Changing a minibinder against an MmcQ-like protein

The target is an MmcQ-like protein from Corynebacterium.

Target sequence: MSTPLFDTARARCHDLPGAEKTFPFDGHNADIEVWKVRGKMFAMLTRGVVTLKADPHEAEMLRATHDWIQPGWHMNKRHWISVGDGVFAEGAQYLHDLVTDSYLLVAAGLPRRRRPVDPATFGRDEGG

Starting binder sequence: MIQFDVQFRGETKEIDAAVPDQDPEGKATVMVQVNRKTDPSSFEFDPKTNTAPILAKGEGAEAEEVEQLSPVIIKGLEEHAEELKAELN

This is the structural model for those sequences.
């Protein structure tokens, strides 16, 4: 499934070290595309939105600030947001940074030995 | 992904259950497709209690039947809790 939103998010996901694309239902449903690092989800592309992990306080702030950020589709509402096409009003870099932030948050939750990057030092402009 | 069958109103329904995420508190999101064609529903599986209440309802064609099926799906998820736990590791 190809849209400008998904193409932008997918390009960043592809560049993040250790990121792997998976399909939870092996393609039997409406193209639910999940990106994982060391087996942990950091992005889900489906239903016209990019669903990303965020710190619960940041997730609340982002939803309050932008009408194109909603609670995570089918996910825990405290930890996940869904980002729509309206993000392009802020620019593609904003989406790129949200994807990176989600990846780093998930990587920080891994045992230190399994982290592909150091979340404390990996920059938003870095990639794989 | 785990797969199992449930019975509903005299019919066998095939359940596909995928686990895309486990949160920091240890609970997992389980996404369920029925008969390989329904819009998925999601359930919050708690491996400490082996419970899986619904988190989000699916939409699309058959959504009403899938909603009525949810208690049977939940029971099925709970009965397959050890397989779900294996997916978390």
């Amino acid at each position: 499934m190809s849209t400008p939103l998904f193409d932008t998010a997918r390009a960043r996901c592809h560049d993040l070290p250790g990121a792997e694309k998976t399909f939870p239902f092996d393609g039997h449903n409406a193209d639910i595309e999940v990106w994982k690092v060391r087996g942990k989800m950091f992005a889900m592309l489906t239903r016209g939105v990019v669903t990303l992990k965020a710190d619960p306080h940041e997730a609340e702030m982002l939803r309050a600030t932008h009408d194109w950020i909603q609670p995570g589709w089918h996910m825990n509402k405290r930890h996940w947001i869904s980002v729509g096409d309206g993000v392009f009003a802020e620019g593609a870099q904003y989406l790129h940074d949200l994807v990176t932030d989600s990846y780093l948050l998930v990587a920080a939750g891994l045992p230190r030995r399994r982290r592909p990057v150091d979340p404390a030092t990996f920059g938003r402009d870095e990639g794989g | 992904m785990i797969q199992f069958d449930v019975q509903f109103r005299g019919e066998t329904k095939e359940i596909d259950a995928a686990v895309p995420d486990q949160d920091p508190e240890g609970k997992a999101t389980v996404m369920v497709q029925v008969n390989r064609k329904t819009d998925p529903s999601s359930f919050e599986f708690d491996p400490k209690t082996n419970t899986a209440p619904i988190l989000a309802k699916g939409e699309g064609a058959e959504a009403e039947e899938v909603e009525q099926l949810s208690p049977v799906i939940i029971k099925g998820l709970e009965e397959h809790a050890e397989e779900l736990k294996a997916e978390l590791n």

All structures and effects on binding described here are predicted by computation, not measured.

Step 1. What does asparagine do in place of the binder's Ser42? Prediction: It scores far below the starting design, which remains the incumbent. The serine, on strand 4, rests against target His74 and hydrogen-bonds to its backbone. Asparagine still touches His74 but loses the bond, suggesting that a small hydroxyl fits here in a way a longer amide cannot.

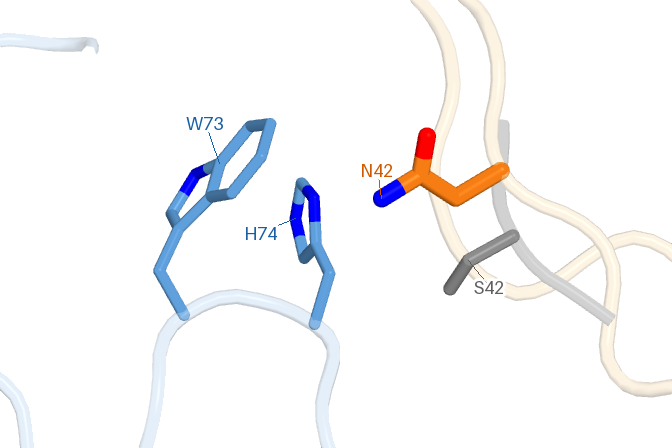
Asparagine in place of Ser42 beside target Trp73 and His74, with the old side chain gray, the new one orange and target residues blue. Dashes in these pictures mark polar contacts in a single prediction; the discussion ignores those that don't recur across predictions.

Step 2. How does the binder fare with leucine in place of Ala56? Prediction: The variant scores below the incumbent and is dropped. Both side chains touch target His74 from this loop position. With leucine, however, binder Ser42 bonds to the histidine's side chain instead of its backbone, and binder Asp21 loses its hydrogen bond to target Trp80. The extra bulk may shift how the binder sits.

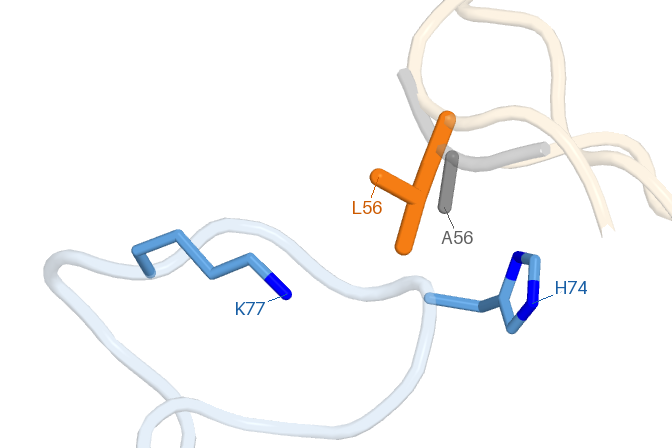
Leucine in place of Ala56, with target His74 and Lys77.

Step 3. What comes of phenylalanine in place of the binder's Leu55? Prediction: This change scores below the incumbent, so leucine stays. The loop leucine lies against target Met75, and the ring reaches His74 as well. Other contacts form nearby, while the bond from binder Asp21 to target Trp80 disappears. Perhaps a rigid ring fits less comfortably than leucine, though the contacts alone do not settle it.

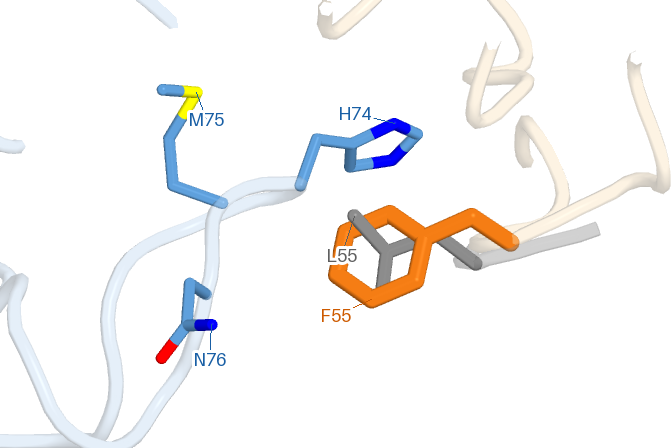
Phenylalanine in place of Leu55, with target His74, Met75 and Asn76.

Step 4. And tyrosine in place of Val19, on the binder's strand 2? Prediction: It scores about level with the incumbent and is not kept. Valine only grazes target Lys36. The tyrosine hydrogen-bonds to that lysine through its backbone, while binder Asp21 loses its bond to target Trp80. The ring itself finds no partner, which may be why the added size brings nothing.

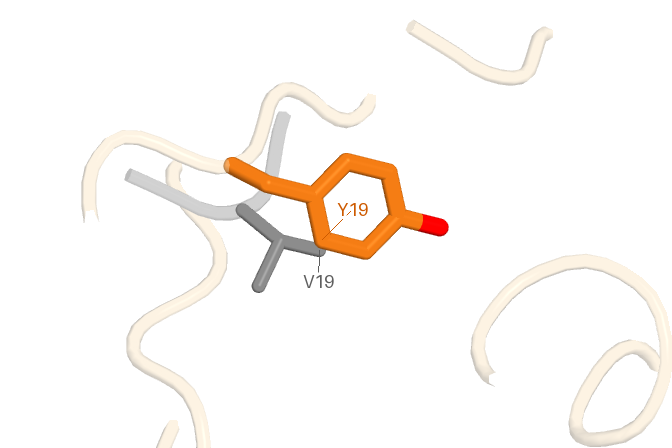
Tyrosine in place of Val19, with no target residue near enough to be drawn.

Step 5. What happens with glutamine in place of the binder's Arg36? Prediction: The two designs score about alike, and the incumbent stands. Glutamine lies against target His28 from this loop, as arginine does. Binder Met1 and Asp16 gain contact with His28, while contacts with target His79 and Trp80 fall away. The positive charge seems dispensable when another long, polar side chain takes over.

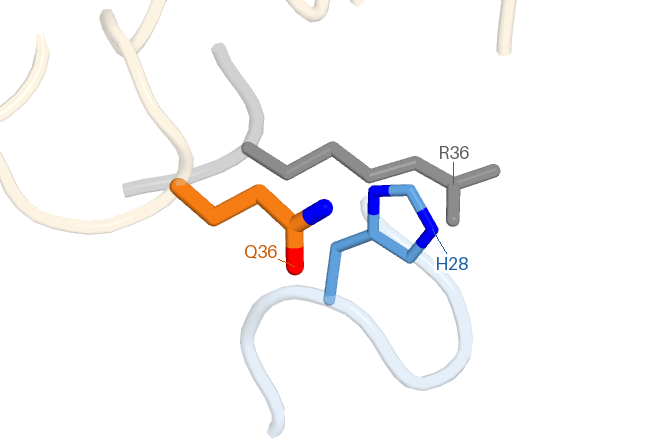
Glutamine in place of Arg36, with target His28.

Step 6. How about valine in place of Arg36? Prediction: Valine scores far below the incumbent and is discarded. Arginine touches target His28, but the variant has no reliably modelled position on the target, so its contacts cannot be read. Valine is short, branched and nonpolar, and may lack the reach or the polarity that arginine and glutamine share.

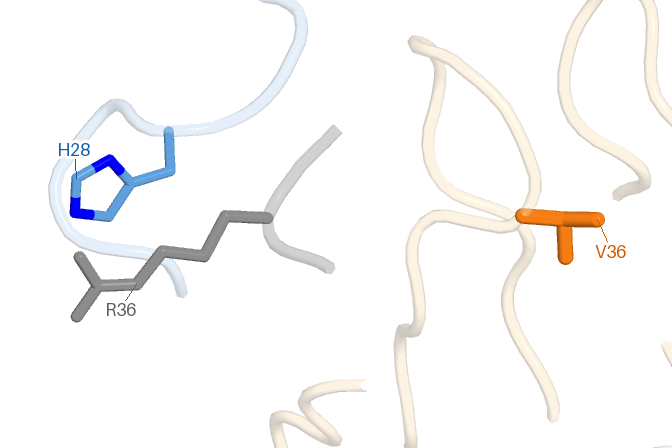
Valine in place of Arg36 near target His28, with the variant laid onto the earlier design's pose.

Step 7. What is the effect of methionine in place of the binder's Asp16? Prediction: The result is roughly a tie, leaving the incumbent unchanged. On strand 2, aspartate touches target Phe25, and methionine reaches both Phe25 and His28. Elsewhere, binder Asp21 trades its bond to target Trp80 for one to the backbone of Met41, and binder Pro40 leaves Phe25. Gains and losses may simply cancel.

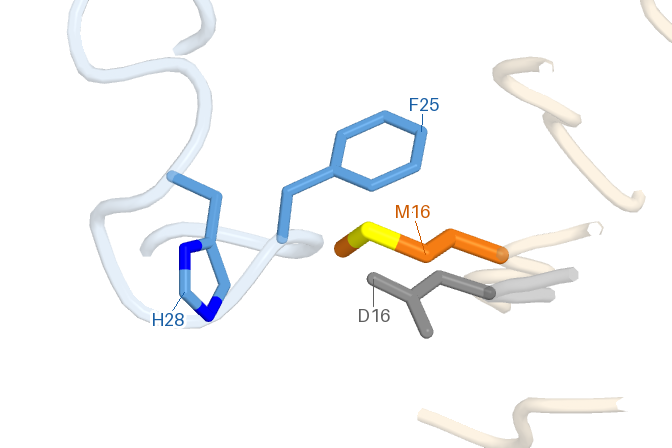
Methionine in place of Asp16, with target Phe25 and His28.

Step 8. What does leucine do in place of Arg36? Prediction: The design scores far below the incumbent, which keeps its arginine. As with valine, the arginine's contact with target His28 gives way to a complex too uncertain to interpret. Since both hydrophobic replacements fare poorly and glutamine is tolerated, this binder loop appears to need a long, polar residue.

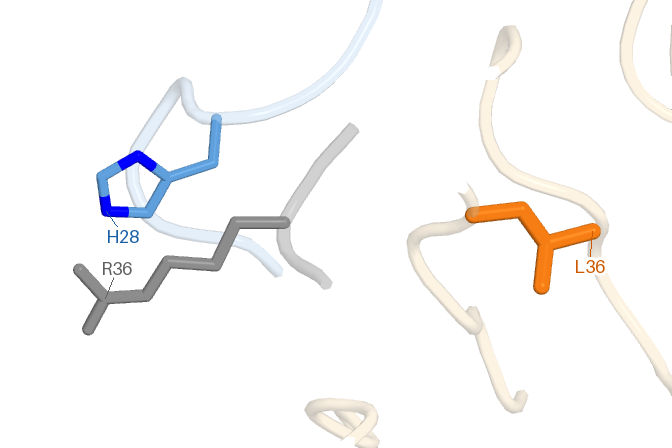
Leucine in place of Arg36 near target His28, with the variant laid onto the earlier design's pose.

Step 9. What follows from leucine in place of the binder's Gln33? Prediction: It scores above the incumbent and takes over that role. The glutamine, on strand 3, sits against target Phe25 and hydrogen-bonds to the backbone of His28. Leucine gives up the bond but keeps Phe25, and a nonpolar side chain is plausibly the better neighbour for that ring. Binder Pro40 also moves from target Phe25 to Trp73. The gain comes even though binder Asp21 loses its contact with target Met75 and its bond to Trp80.

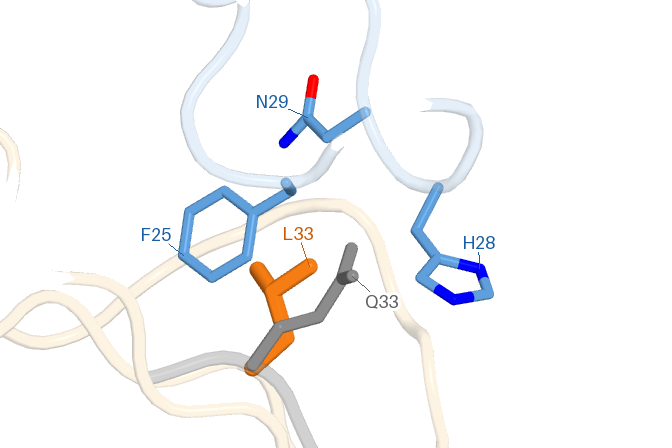
Leucine in place of Gln33, with target Phe25, His28 and Asn29.

Step 10. With Leu33 carried forward, how does serine fare in place of Leu55? Prediction: Serine scores below the incumbent and is set aside. Leucine covers target Met75, whereas serine makes no lasting contact. The backbone bond from binder Pro40 to target His74 also goes, as does a bond from binder Glu44 to target Asn76. A small polar residue probably leaves the methionine without its hydrophobic partner.

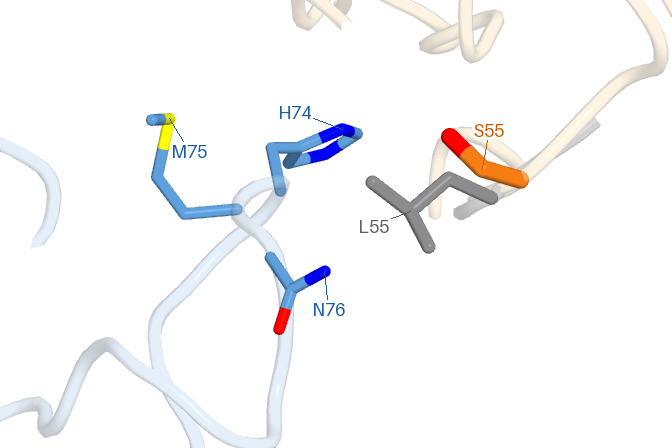
Serine in place of Leu55, with target His74, Met75 and Asn76.

Step 11. What about methionine in place of Gln3, on the binder's strand 1? Prediction: It scores on a par with the incumbent and is not adopted. Glutamine just brushes target His28, and methionine has no consistent contact at all. The position seems too peripheral for this swap to matter.

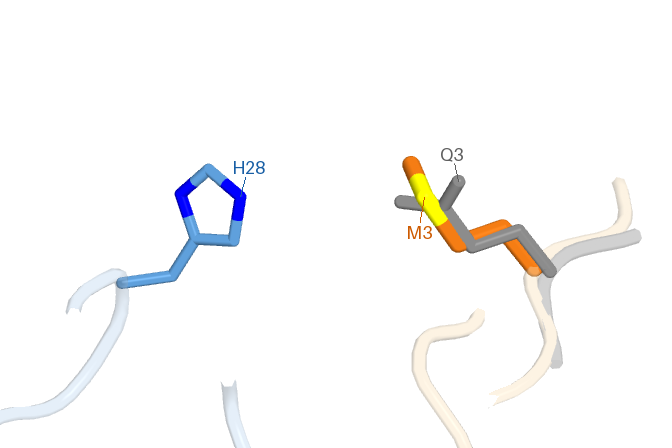
Methionine in place of Gln3, with target His28.

Step 12. Where does asparagine in place of Leu55 leave the binder? Prediction: It scores far below the incumbent, and leucine is retained. The contact with target Met75 vanishes, binder Ser42 loses its bond to the backbone of target His74, and binder Ala56 comes away from that histidine. New hydrogen bonds elsewhere evidently do not compensate. Taken with serine and phenylalanine, this suggests that the position needs both leucine's nonpolar character and its shape.

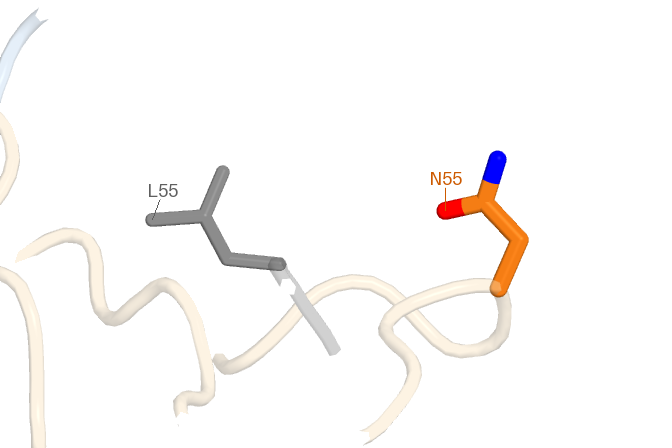
Asparagine in place of Leu55, with the old binder laid onto the new pose and no target residue near enough to be drawn.

Step 13. What results from leucine in place of the binder's Ser42? Prediction: The change scores below the incumbent and goes no further. Leucine has no hydroxyl to bond to the backbone of target His74, and it leans on Trp73 instead. Binder Pro40 loses its own bond to His74, and binder Thr29 and Met31 part from target Met75 and Trp73, respectively. Both larger residues tried here forfeit the serine's bond, pointing to a tight polar fit.

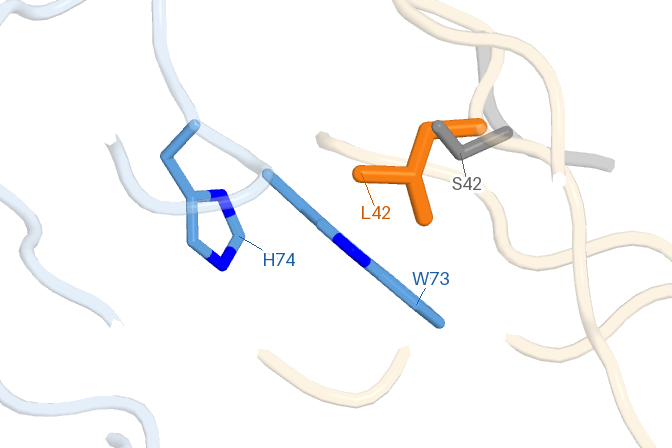
Leucine in place of Ser42, with target Trp73 and His74.

Step 14. What does phenylalanine do in place of the binder's Pro20? Prediction: This variant scores above the incumbent and replaces it. The proline, on strand 2, offers only a backbone hydrogen bond to target Lys36. The phenylalanine ring nestles among target Pro24, Phe25, Ile32, Val34, Met41, Met44 and Met75, and binder Asp21 regains its contact with Met75 and its bond to Trp80. The likely reason for the gain is that the ring fills a hydrophobic pocket that proline leaves open.

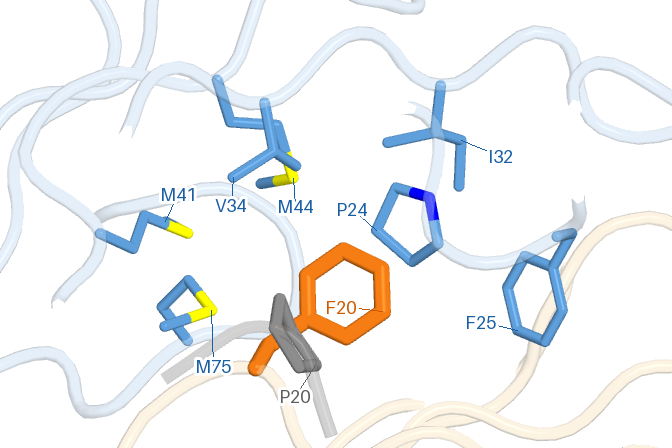
Phenylalanine in place of Pro20, with target Pro24, Phe25, Ile32, Val34, Met41, Met44 and Met75.

Step 15. On a binder carrying Leu33 and Phe20, what comes of asparagine in place of Ser41? Prediction: It scores about even with the incumbent, so serine stays. Either residue only skims target His74 from strand 4. Unlike its neighbour Ser42, this serine has no bond to the target to lose, which may explain the tolerance.

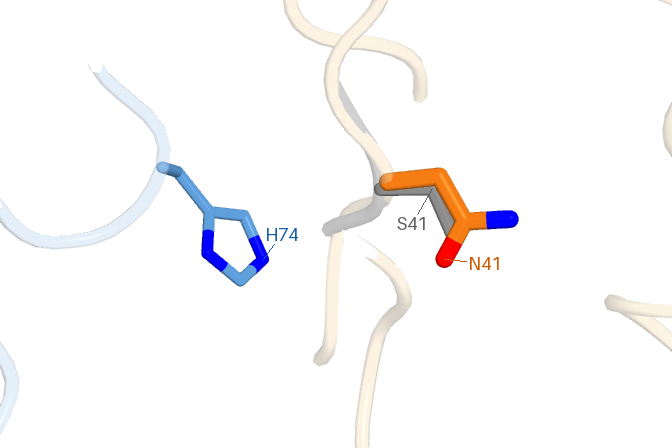
Asparagine in place of Ser41, with target His74.

Step 16. How does alanine fare in place of the binder's Gly76? Prediction: The variant scores much like the incumbent and is left behind. Neither residue makes steady contact with the target from helix 1. Alanine generally suits a helix better than glycine, but no benefit to predicted binding shows here.

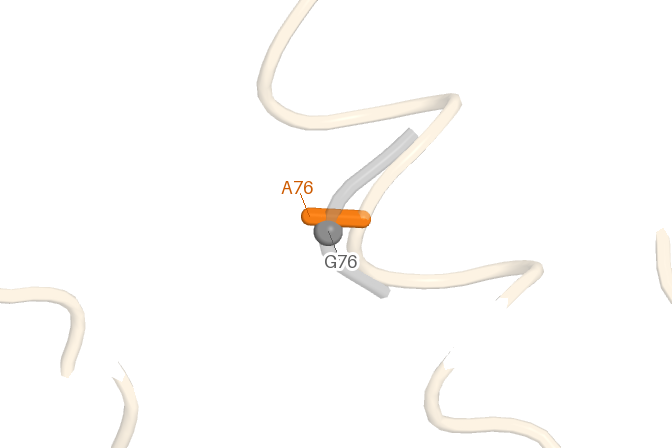
Alanine in place of Gly76, with no target residue near enough to be drawn.

Step 17. What happens with arginine in place of the binder's Glu44? Prediction: Arginine scores about level with glutamate, and the incumbent holds. From strand 4, both make only glancing contact with target Asn76. Binder Asp23 gains a bond to Asn76 and binder Leu33 touches target Asn29, to no clear effect. Charge seems to matter little at this edge.

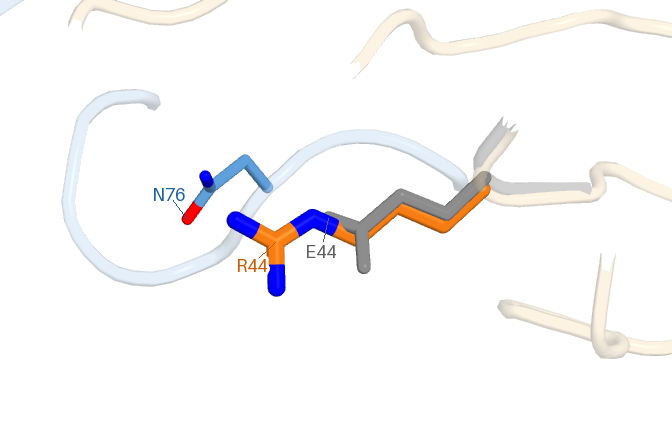
Arginine in place of Glu44, with target Asn76.

The best design overall carries leucine in place of Gln33 and phenylalanine in place of Pro20. It scores far above the starting design, and its interface is modelled with confidence.

Final binder sequence: MIQFDVQFRGETKEIDAAVFDQDPEGKATVMVLVNRKTDPSSFEFDPKTNTAPILAKGEGAEAEEVEQLSPVIIKGLEEHAEELKAELN

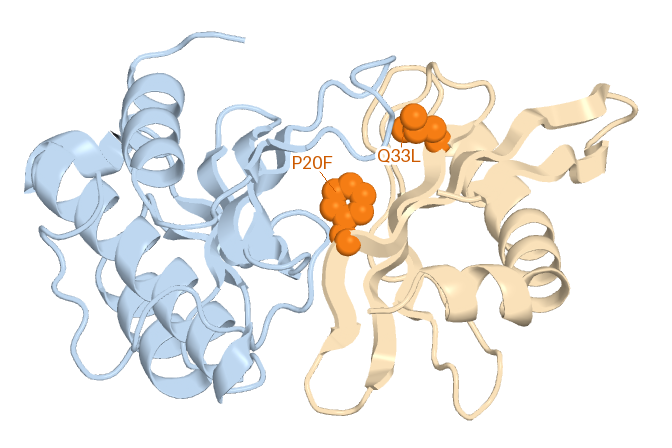
The whole final complex, with the target pale blue, the binder pale orange and the side chains that differ from the start as orange spheres.

What does this target want from a binder? The predictions favor nonpolar side chains against its hydrophobic surface: an aromatic ring at binder position 20, in the pocket between target Phe25 and Met75, leucine at 33 against Phe25, and leucine at 55 against Met75. Binder Met31 also spans target Phe25, Met44, Trp73 and His74, though no step tests it.

Around target His74, the predictions favor small residues: serine at binder position 42 to bond to the target's backbone, and alanine at 56. The backbone of binder Pro40 bonds to His74 too, and binder Asp39 forms a salt bridge with target Arg47, both untested. The bond from binder Asp21 to target Trp80 is present but appears dispensable. Binder position 36 does best with a long, polar residue, although it makes no clear contact in the final model.

The changes tried at binder positions 3, 16, 19, 41, 44 and 76 make little predicted difference. The predictions argue against added bulk at 42 or 56, a polar or aromatic residue at 55, and a branched hydrophobic residue at 36.